Engineer: What are we starting from? The target is a 5'-deoxynucleotidase, and the binder is a 64-residue minibinder.

Target sequence: MQNIIDFVLEIDKLKQVTRKTRVLNSDRYENSAEHSWQIALLASSLAPYAAEPVNMDRVVAMLLVHDIGEIETGDTIVYAEGGWEERKAQELACVSRIFGMLPEAQGSRFLALWNEFEAGETAEARFAHAADRAMPVLLNLANSGQSWRENGIRHQQVVDRIGPPVRAGCPALWDYLEGRLEQAKAHGWLG

Starting design: SLSEAERAERRRAYQAFLDAEPFDSAAVERYLRESGQAEELLGFRQLTPKQKKVFVKALLRPLQ

In silico complex, binder last:
Amino acid sequence: MQNIIDFVLEIDKLKQVTRKTRVLNSDRYENSAEHSWQIALLASSLAPYAAEPVNMDRVVAMLLVHDIGEIETGDTIVYAEGGWEERKAQELACVSRIFGMLPEAQGSRFLALWNEFEAGETAEARFAHAADRAMPVLLNLANSGQSWRENGIRHQQVVDRIGPPVRAGCPALWDYLEGRLEQAKAHGWLG
Amino acid sequence: SLSEAERAERRRAYQAFLDAEPFDSAAVERYLRESGQAEELLGFRQLTPKQKKVFVKALLRPLQ
């Protein structure tokens, strides 16, 4: 029992990891725990649009744990250039330690879900990536490009970094986003 | 939770692995296995040689 409680209190730290996107209608930046919660619901809601059949319970569990490594590394904007292999090793050390606080069967299961997301090779992982990559775009479309403007993001950067994973996991979602990204560029929200 | 004695022992072990030349991946694996760190062992084994040292540094950081 105590090791499960210790784990649950350790992951509370994810609430202190600040992301670059603001909560809608607020000056507050979202944290990585709320991001994980919101994309789990997004993925569940998008079930009819998955590119291939997925185990939705596995997708939701994967998304809930996918950013646990950020407890030690912090959040890195998806448009960053370089450092990804070192960051992966740092995140893996973090999640291995934190999941290792659990009984071995539970800890191994969560580590396997985290690794499945990172590899991006299963239908579940591709769909999870689509939700994860799309959510900041949806928030920026809803808030006049808040994070895009603050961070100097260009339309082509979004298309290049977000397009492939969203299209691979959820083609209909990419069709929606692509049209809205053209409008966002015309509005001056993207460079 | 780890006891303070267990934290200190792990701190010393990880630092010793980082100080070794050359870096000895097999010694790290043996330590993680023998200390019951099953998830850390799984994580360590999937990494490239360059990433393995970064991983040990990252395990040490929260113990300092």

Analyst: Every structure and outcome here comes from computed models of the complex, not from measurement. The binder lays its third and fourth helices across a helical face of the target. From the third, Glu39 rests against target Ser96, Gly100, Gly107 and Leu111 and hydrogen-bonds to Ser108. From the fourth, Val54, Phe55 and Leu59 cover the target between Glu86 and Ala93. This design is our first reference, and any step that improves on the reference replaces it.

Engineer: The first step changes binder glutamate 39 to arginine, glutamate 40 to aspartate and phenylalanine 55 to tyrosine. Glu39 sits as you describe, Glu40 touches target Ser96 and Arg97, and Phe55 covers target Leu92 and Ala93. What happens?

Analyst: Predicted affinity decreases sharply. Arg39 hydrogen-bonds to the backbone of target Glu104 but loses Ser108, Asp40 only grazes target Ser96, and Tyr55 keeps the same partners. Binder Arg61 gains a salt bridge to target Glu72, while binder Ser1 and Leu59 lose contacts. Poorer packing along the third helix may be responsible.

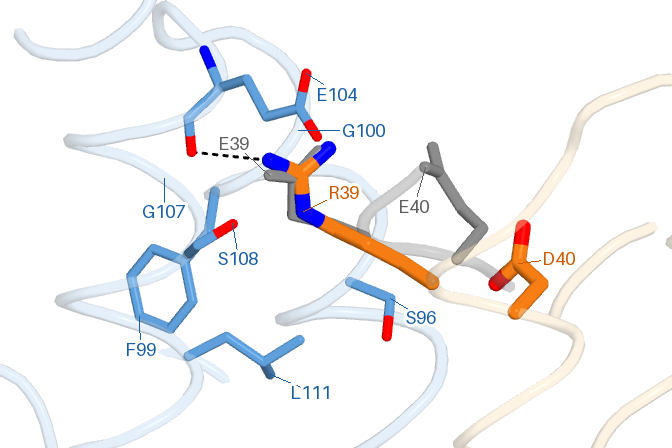
Glutamate 39 to arginine and glutamate 40 to aspartate near target Ser96, Gly100 and Ser108, with old side chains gray, new ones orange and target residues blue. The close-ups each come from a single predicted structure, whose polar contacts are dashed; the text counts only contacts that most of the models share.

Engineer: What about leucine 47 to threonine? This loop leucine lies against target Ala89 and Leu92.

Analyst: It comes out ahead in the prediction and becomes the reference. Thr47 only brushes target Leu92, but binder Gln46 gains a hydrogen bond to target Asn115. A smaller, more polar loop residue may let its neighbor settle into place.

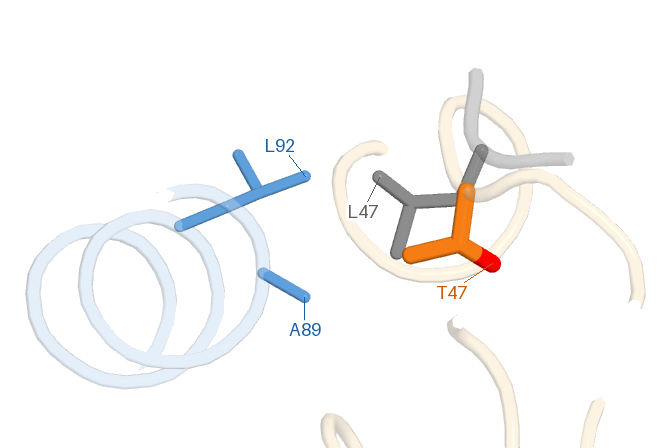
Leucine 47 to threonine, beside target Ala89 and Leu92.

Engineer: And alanine 38 to glutamate, where the alanine meets target Glu104?

Analyst: That is a far poorer predicted binder, with no reliable placement on the target. A longer, negative side chain plausibly crowds and repels target Glu104.

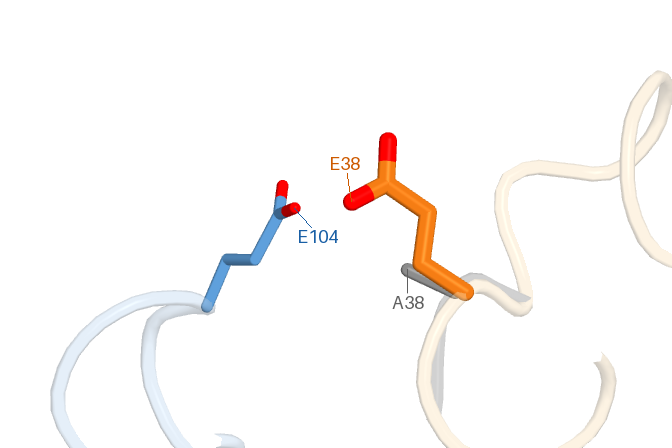
Alanine 38 to glutamate near target Glu104, overlaid on the reference pose.

Engineer: Next come glutamate 39 to threonine, glycine 43 to phenylalanine and leucine 59 to phenylalanine. Glu39 bonds to target Ser108, Gly43 skims target Leu92 and Ser96, and Leu59 touches target Ala93.

Analyst: The calculation strongly disfavors the set and yields no dependable arrangement. The new rings may be too bulky for helices lying so close, though no single substitution can be blamed.

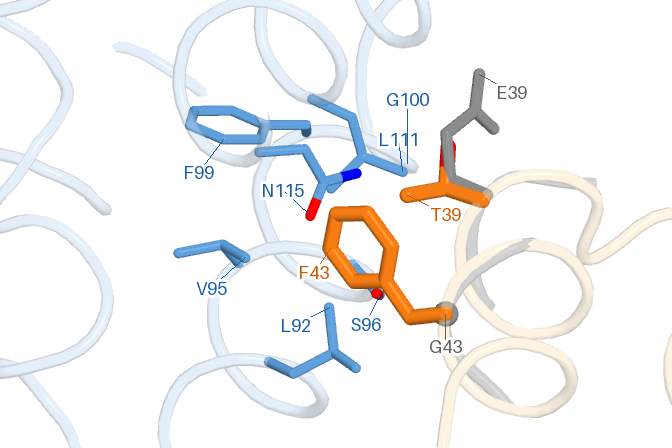
Glutamate 39 to threonine and glycine 43 to phenylalanine near target Leu92, Ser96 and Leu111, overlaid on the reference pose.

Engineer: How do serine 1 to threonine and leucine 59 to valine fare? The serine's backbone hydrogen-bonds to target Asp6, and the leucine rests on target Ala93.

Analyst: The variant is expected to be a much weaker binder, and its position is uncertain. Valine is shorter and less suited to helices than leucine, which could matter, but so could the terminal change.

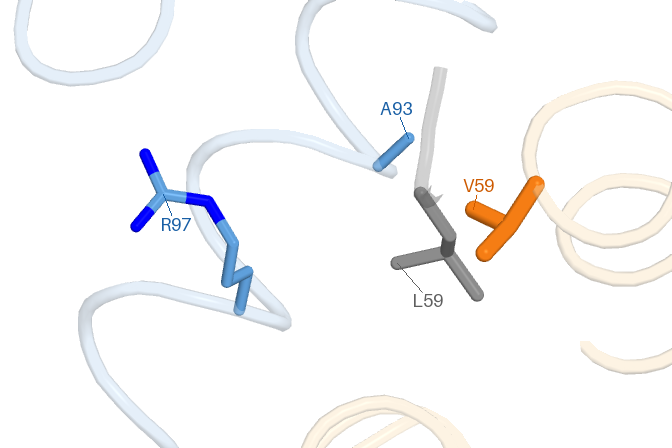
Leucine 59 to valine, near target Ala93 and Arg97.

Engineer: Binder Glu40 lies against target Ser96 and Arg97. What does glutamate 40 to glutamine do?

Analyst: Predicted affinity is about the same, so the reference stays. Gln40 keeps both partners, suggesting that the negative charge matters little, even beside an arginine.

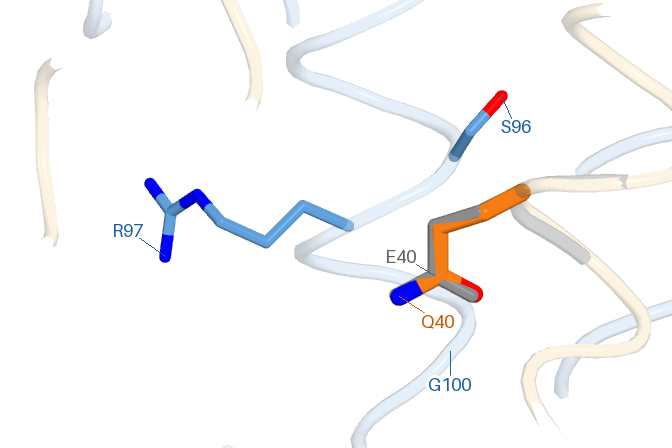
Glutamate 40 to glutamine, beside target Ser96 and Arg97.

Engineer: And glutamate 39 to proline? The glutamate spans target Ser96, Gly100, Gly107, Ser108 and Leu111.

Analyst: It falls far behind in the prediction. Pro39 retains only target Ser96 and Gly100, and the hydrogen bonds disappear. Proline probably reaches too little of this surface and may also distort the helix.

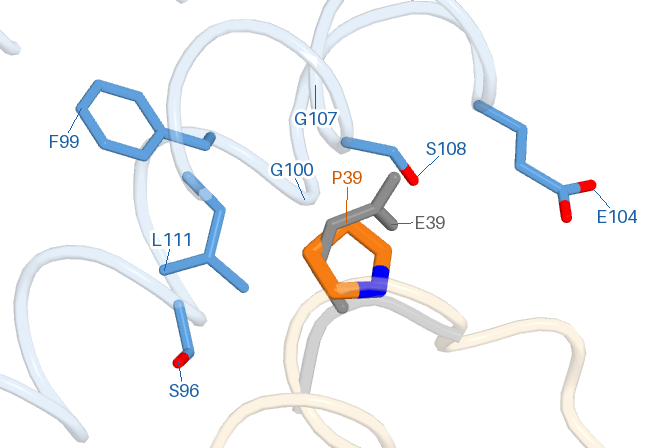
Glutamate 39 to proline, among target Ser96, Gly100, Ser108 and Leu111.

Engineer: Now alanine 38 to glycine comes with glutamate 39 to isoleucine. The alanine touches target Glu104, and the glutamate covers that same patch around target Ser108.

Analyst: Predicted affinity increases, and both substitutions join Thr47 in the reference. Gly38 has little contact with target Glu104. Ile39 gives up the hydrogen bonds but nestles against target Ser96, Phe99, Gly100, Gly107 and Ser108. A hydrophobic side chain plausibly suits this patch of glycines beside an aromatic ring, although the change at 38 may contribute too.

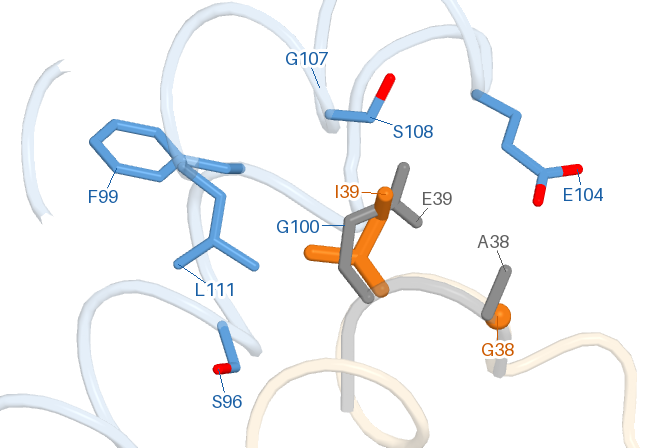
Glutamate 39 to isoleucine and alanine 38 to glycine, near target Phe99, Gly100 and Glu104.

Engineer: What of leucine 42 to tryptophan, glutamine 46 to histidine and phenylalanine 55 to histidine? On the target, the leucine touches Leu111, the glutamine Leu92 and Asn115, and the phenylalanine Leu92 and Ala93.

Analyst: Together they make a much poorer predicted binder that finds no settled position. Tryptophan may crowd the interface, while the histidines may sacrifice a hydrogen bond and hydrophobic cover.

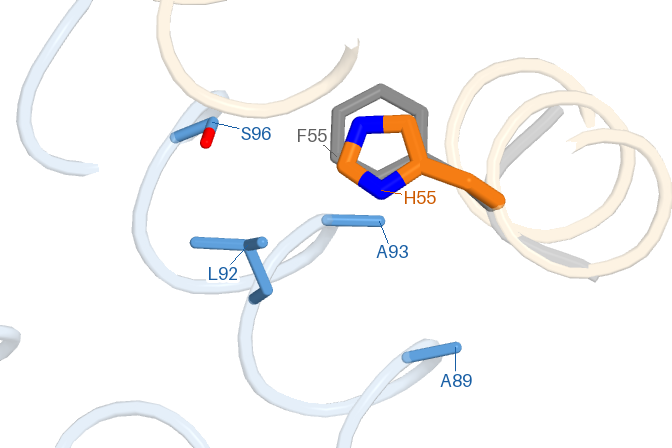
Phenylalanine 55 to histidine, beside target Leu92 and Ala93.

Engineer: Binder Lys50 just reaches target Glu85. How does lysine 50 to isoleucine turn out?

Analyst: It is roughly level in the prediction and is not kept. Ile50 makes no lasting target contact, so the lysine's glancing one probably adds little.

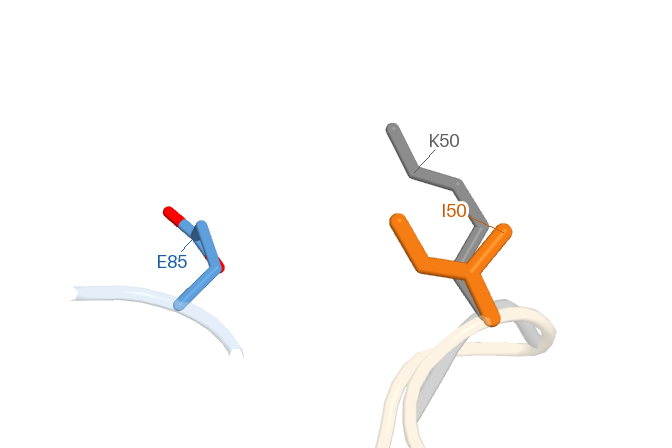
Lysine 50 to isoleucine, near target Glu85.

Engineer: Take isoleucine 39 to leucine, glutamate 40 to glutamine and proline 62 to alanine. Ile39 occupies the patch around target Gly100, Glu40 meets target Ser96 and Arg97, and Pro62 meets target Glu72 and Arg97.

Analyst: Predicted affinity hardly moves, and the reference stands. Leu39 contacts target Gly100, Gly107 and Leu111, Gln40 keeps its partners, and Ala62 retains target Arg97. Another aliphatic residue seems acceptable at 39, at least in this combination.

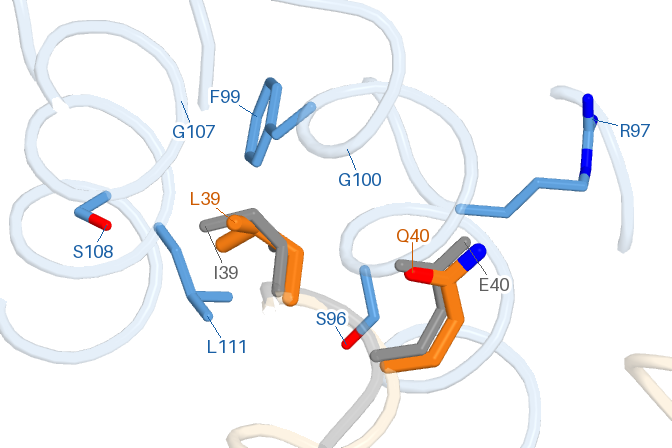
Isoleucine 39 to leucine and glutamate 40 to glutamine, near target Arg97, Gly100 and Leu111.

Engineer: The next step has glutamate 40 to leucine, glycine 43 to glutamate and threonine 47 to isoleucine. Glu40 lies on target Ser96 and Arg97, Gly43 skims target Leu92, Ser96 and Leu111, and Thr47 brushes target Leu92.

Analyst: It is heavily disfavored by the calculation, with no trustworthy complex to inspect. Both variants that add a side chain at 43 fare badly, suggesting limited room, but both carry other substitutions.

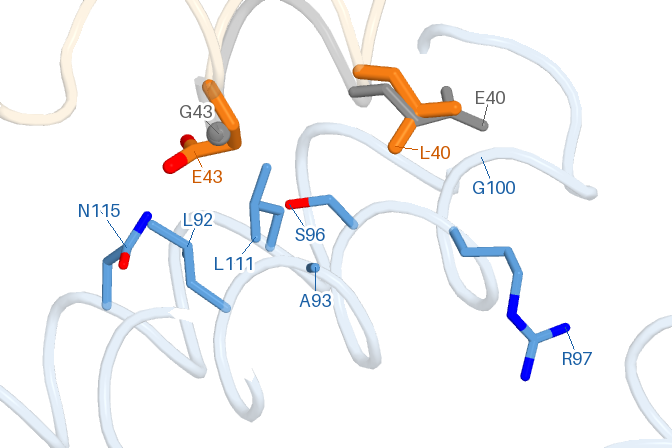
Glutamate 40 to leucine and glycine 43 to glutamate, near target Leu92, Ser96 and Arg97.

Engineer: What about isoleucine 39 to asparagine with phenylalanine 55 to leucine? The old residues cover the target around Gly100 and at Leu92 and Ala93, respectively.

Analyst: Predicted affinity drops steeply, and the binder cannot be placed with confidence. A polar residue at one site and a smaller one at the other may erode packing on both helices at once.

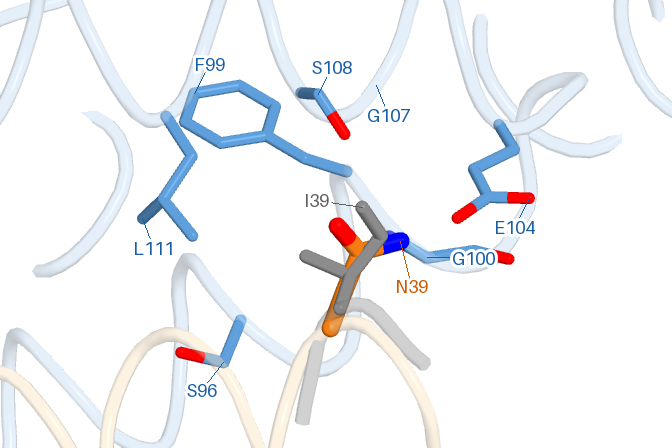
Isoleucine 39 to asparagine, among target Phe99, Gly100 and Gly107.

Engineer: And isoleucine 39 to threonine with alanine 58 to serine? The isoleucine holds that same patch, and the alanine sits against target Gln90.

Analyst: This pair comes out behind in the prediction. Thr39 touches target Ser96, Phe99, Gly100 and Leu111 but loses Gly107 and Ser108, while Ser58 only grazes target Gln90 and Ala93. Both introduce a hydroxyl where nonpolar packing may serve better.

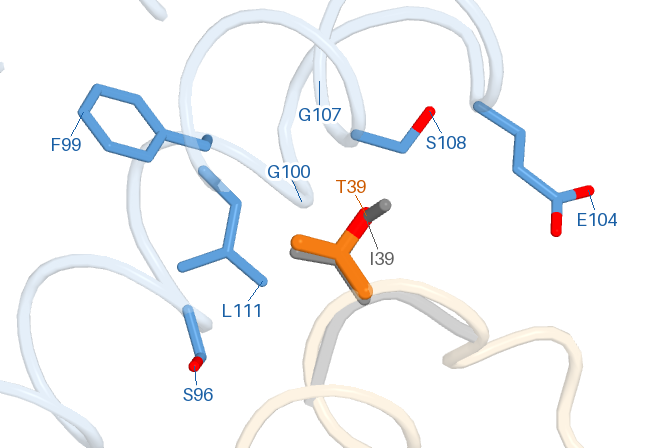
Isoleucine 39 to threonine, among target Ser96, Phe99, Gly100 and Leu111.

Engineer: Now consider serine 25 to alanine, leucine 42 to glutamine and arginine 61 to histidine. Leu42 touches target Leu111, and the other two have no consistent target contact.

Analyst: This is a better predicted binder, so all three enter the reference. Gln42 hydrogen-bonds to target Ser108, His61 lightly touches target Glu72, and Ala25 stays out of contact. Binder Gln51 also gains a hydrogen bond to target Glu85. Giving target Ser108 a polar partner again is a plausible explanation, though the substitutions are not separated.

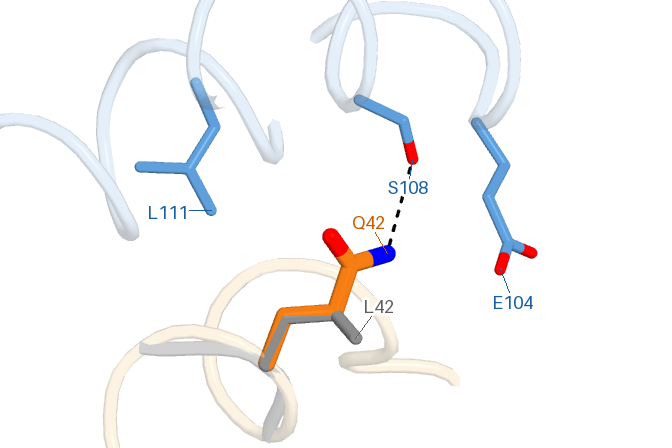
Leucine 42 to glutamine, near target Glu104, Ser108 and Leu111.

Engineer: What follows from glutamine 51 to arginine, leucine 59 to histidine and proline 62 to alanine? On the target, the glutamine bonds to Glu85 and touches Ala89, the leucine meets Ala93, and the proline meets Arg97.

Analyst: The design is expected to bind far more weakly. Yet Arg51 forms a salt bridge with target Glu85, His59 bonds to the backbone of target Ala93 and reaches Arg97, and Ala62 keeps its partner. Binder Gln42 and Phe55 even gain packing. The contacts do not explain this result.

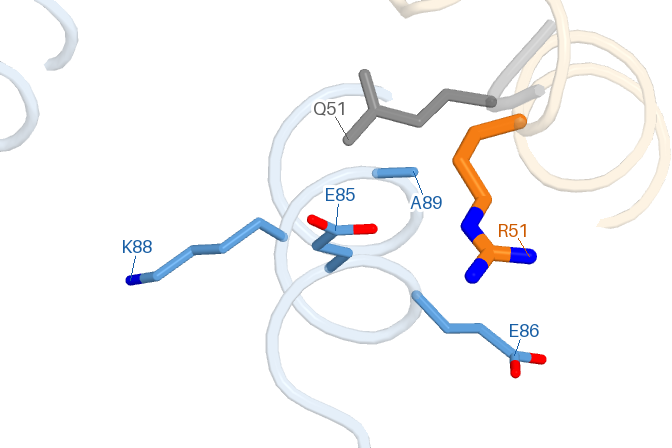
Glutamine 51 to arginine, near target Glu85 and Ala89.

Engineer: Suppose glutamine 51 to arginine comes with glutamine 46 to methionine instead. Gln51 bonds to target Glu85, while Gln46 lies on target Leu92 and bonds to Asn115.

Analyst: Predicted affinity decreases. Met46 rests against target Leu92, Leu111 and Asn115, and Arg51 keeps only target Ala89, with no salt bridge here. Losing both glutamines' hydrogen bonds probably outweighs the added packing.

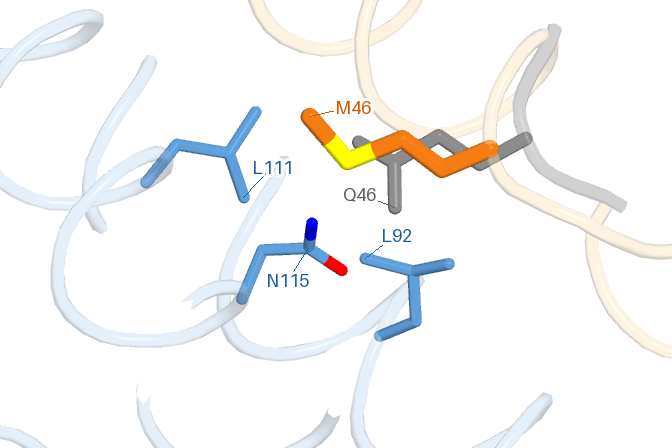
Glutamine 46 to methionine, beside target Leu92, Leu111 and Asn115.

Engineer: And glutamate 40 to glutamine alone on this reference, where Glu40 still meets target Ser96 and Arg97?

Analyst: The calculation shows no clear preference, so glutamate stays. Gln40 holds the same contacts, again suggesting that shape matters more than charge there.

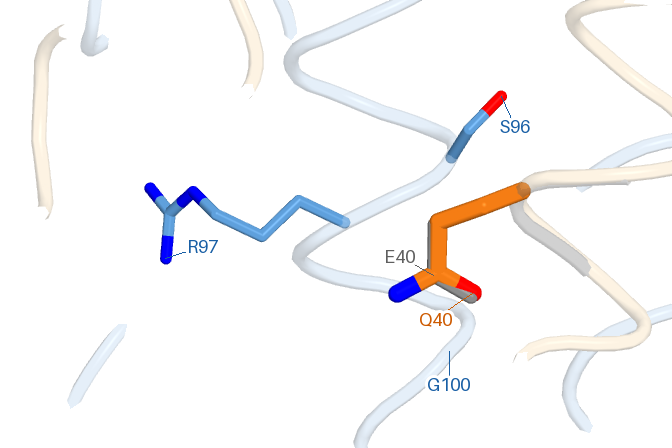
Glutamate 40 to glutamine, near target Ser96, Arg97 and Gly100.

Engineer: Which design is best overall?

Analyst: The current reference, a far better predicted binder than the start, with a confidently modeled interface. It carries serine 25 to alanine, alanine 38 to glycine, glutamate 39 to isoleucine, leucine 42 to glutamine, leucine 47 to threonine and arginine 61 to histidine.

Final design: SLSEAERAERRRAYQAFLDAEPFDAAAVERYLRESGQGIELQGFRQTTPKQKKVFVKALLHPLQ

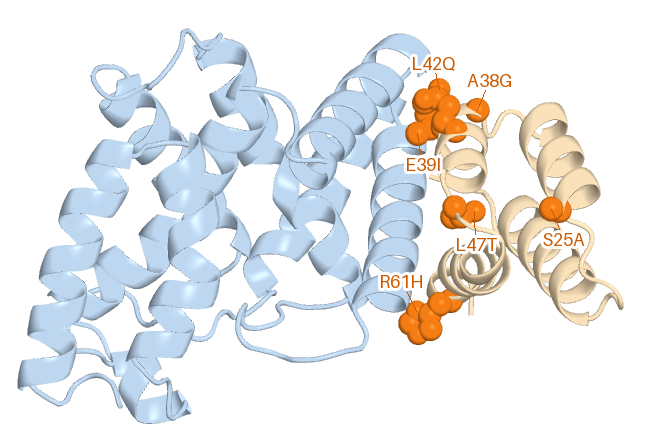
The whole final complex, with the target pale blue, the binder pale orange and side chains that differ from the start as orange spheres.

Engineer: So what does this target want from a binder?

Analyst: The predictions favor nonpolar packing bordered by neutral hydrogen bonds. Binder position 39 suits an aliphatic residue, isoleucine or perhaps leucine, against target Gly100 and Gly107. In the best design, binder Val54, Phe55, Ala58 and Leu59 cover the target around Ala89, Gln90, Leu92 and Ala93, while glutamines at binder positions 42, 46 and 51 bond to target Ser108, Asn115 and Glu85, respectively. Binder position 40 takes glutamate or glutamine about equally, and threonine is favored over leucine at 47.

The clearest things to avoid in the binder are glutamate at 38, beside target Glu104, and proline at 39. The predictions also disfavor arginine or short polar residues at 39, bulk at 42 or 43, arginine at 51, and the replacements tried at 55 and 59, though that evidence comes only from combined substitutions.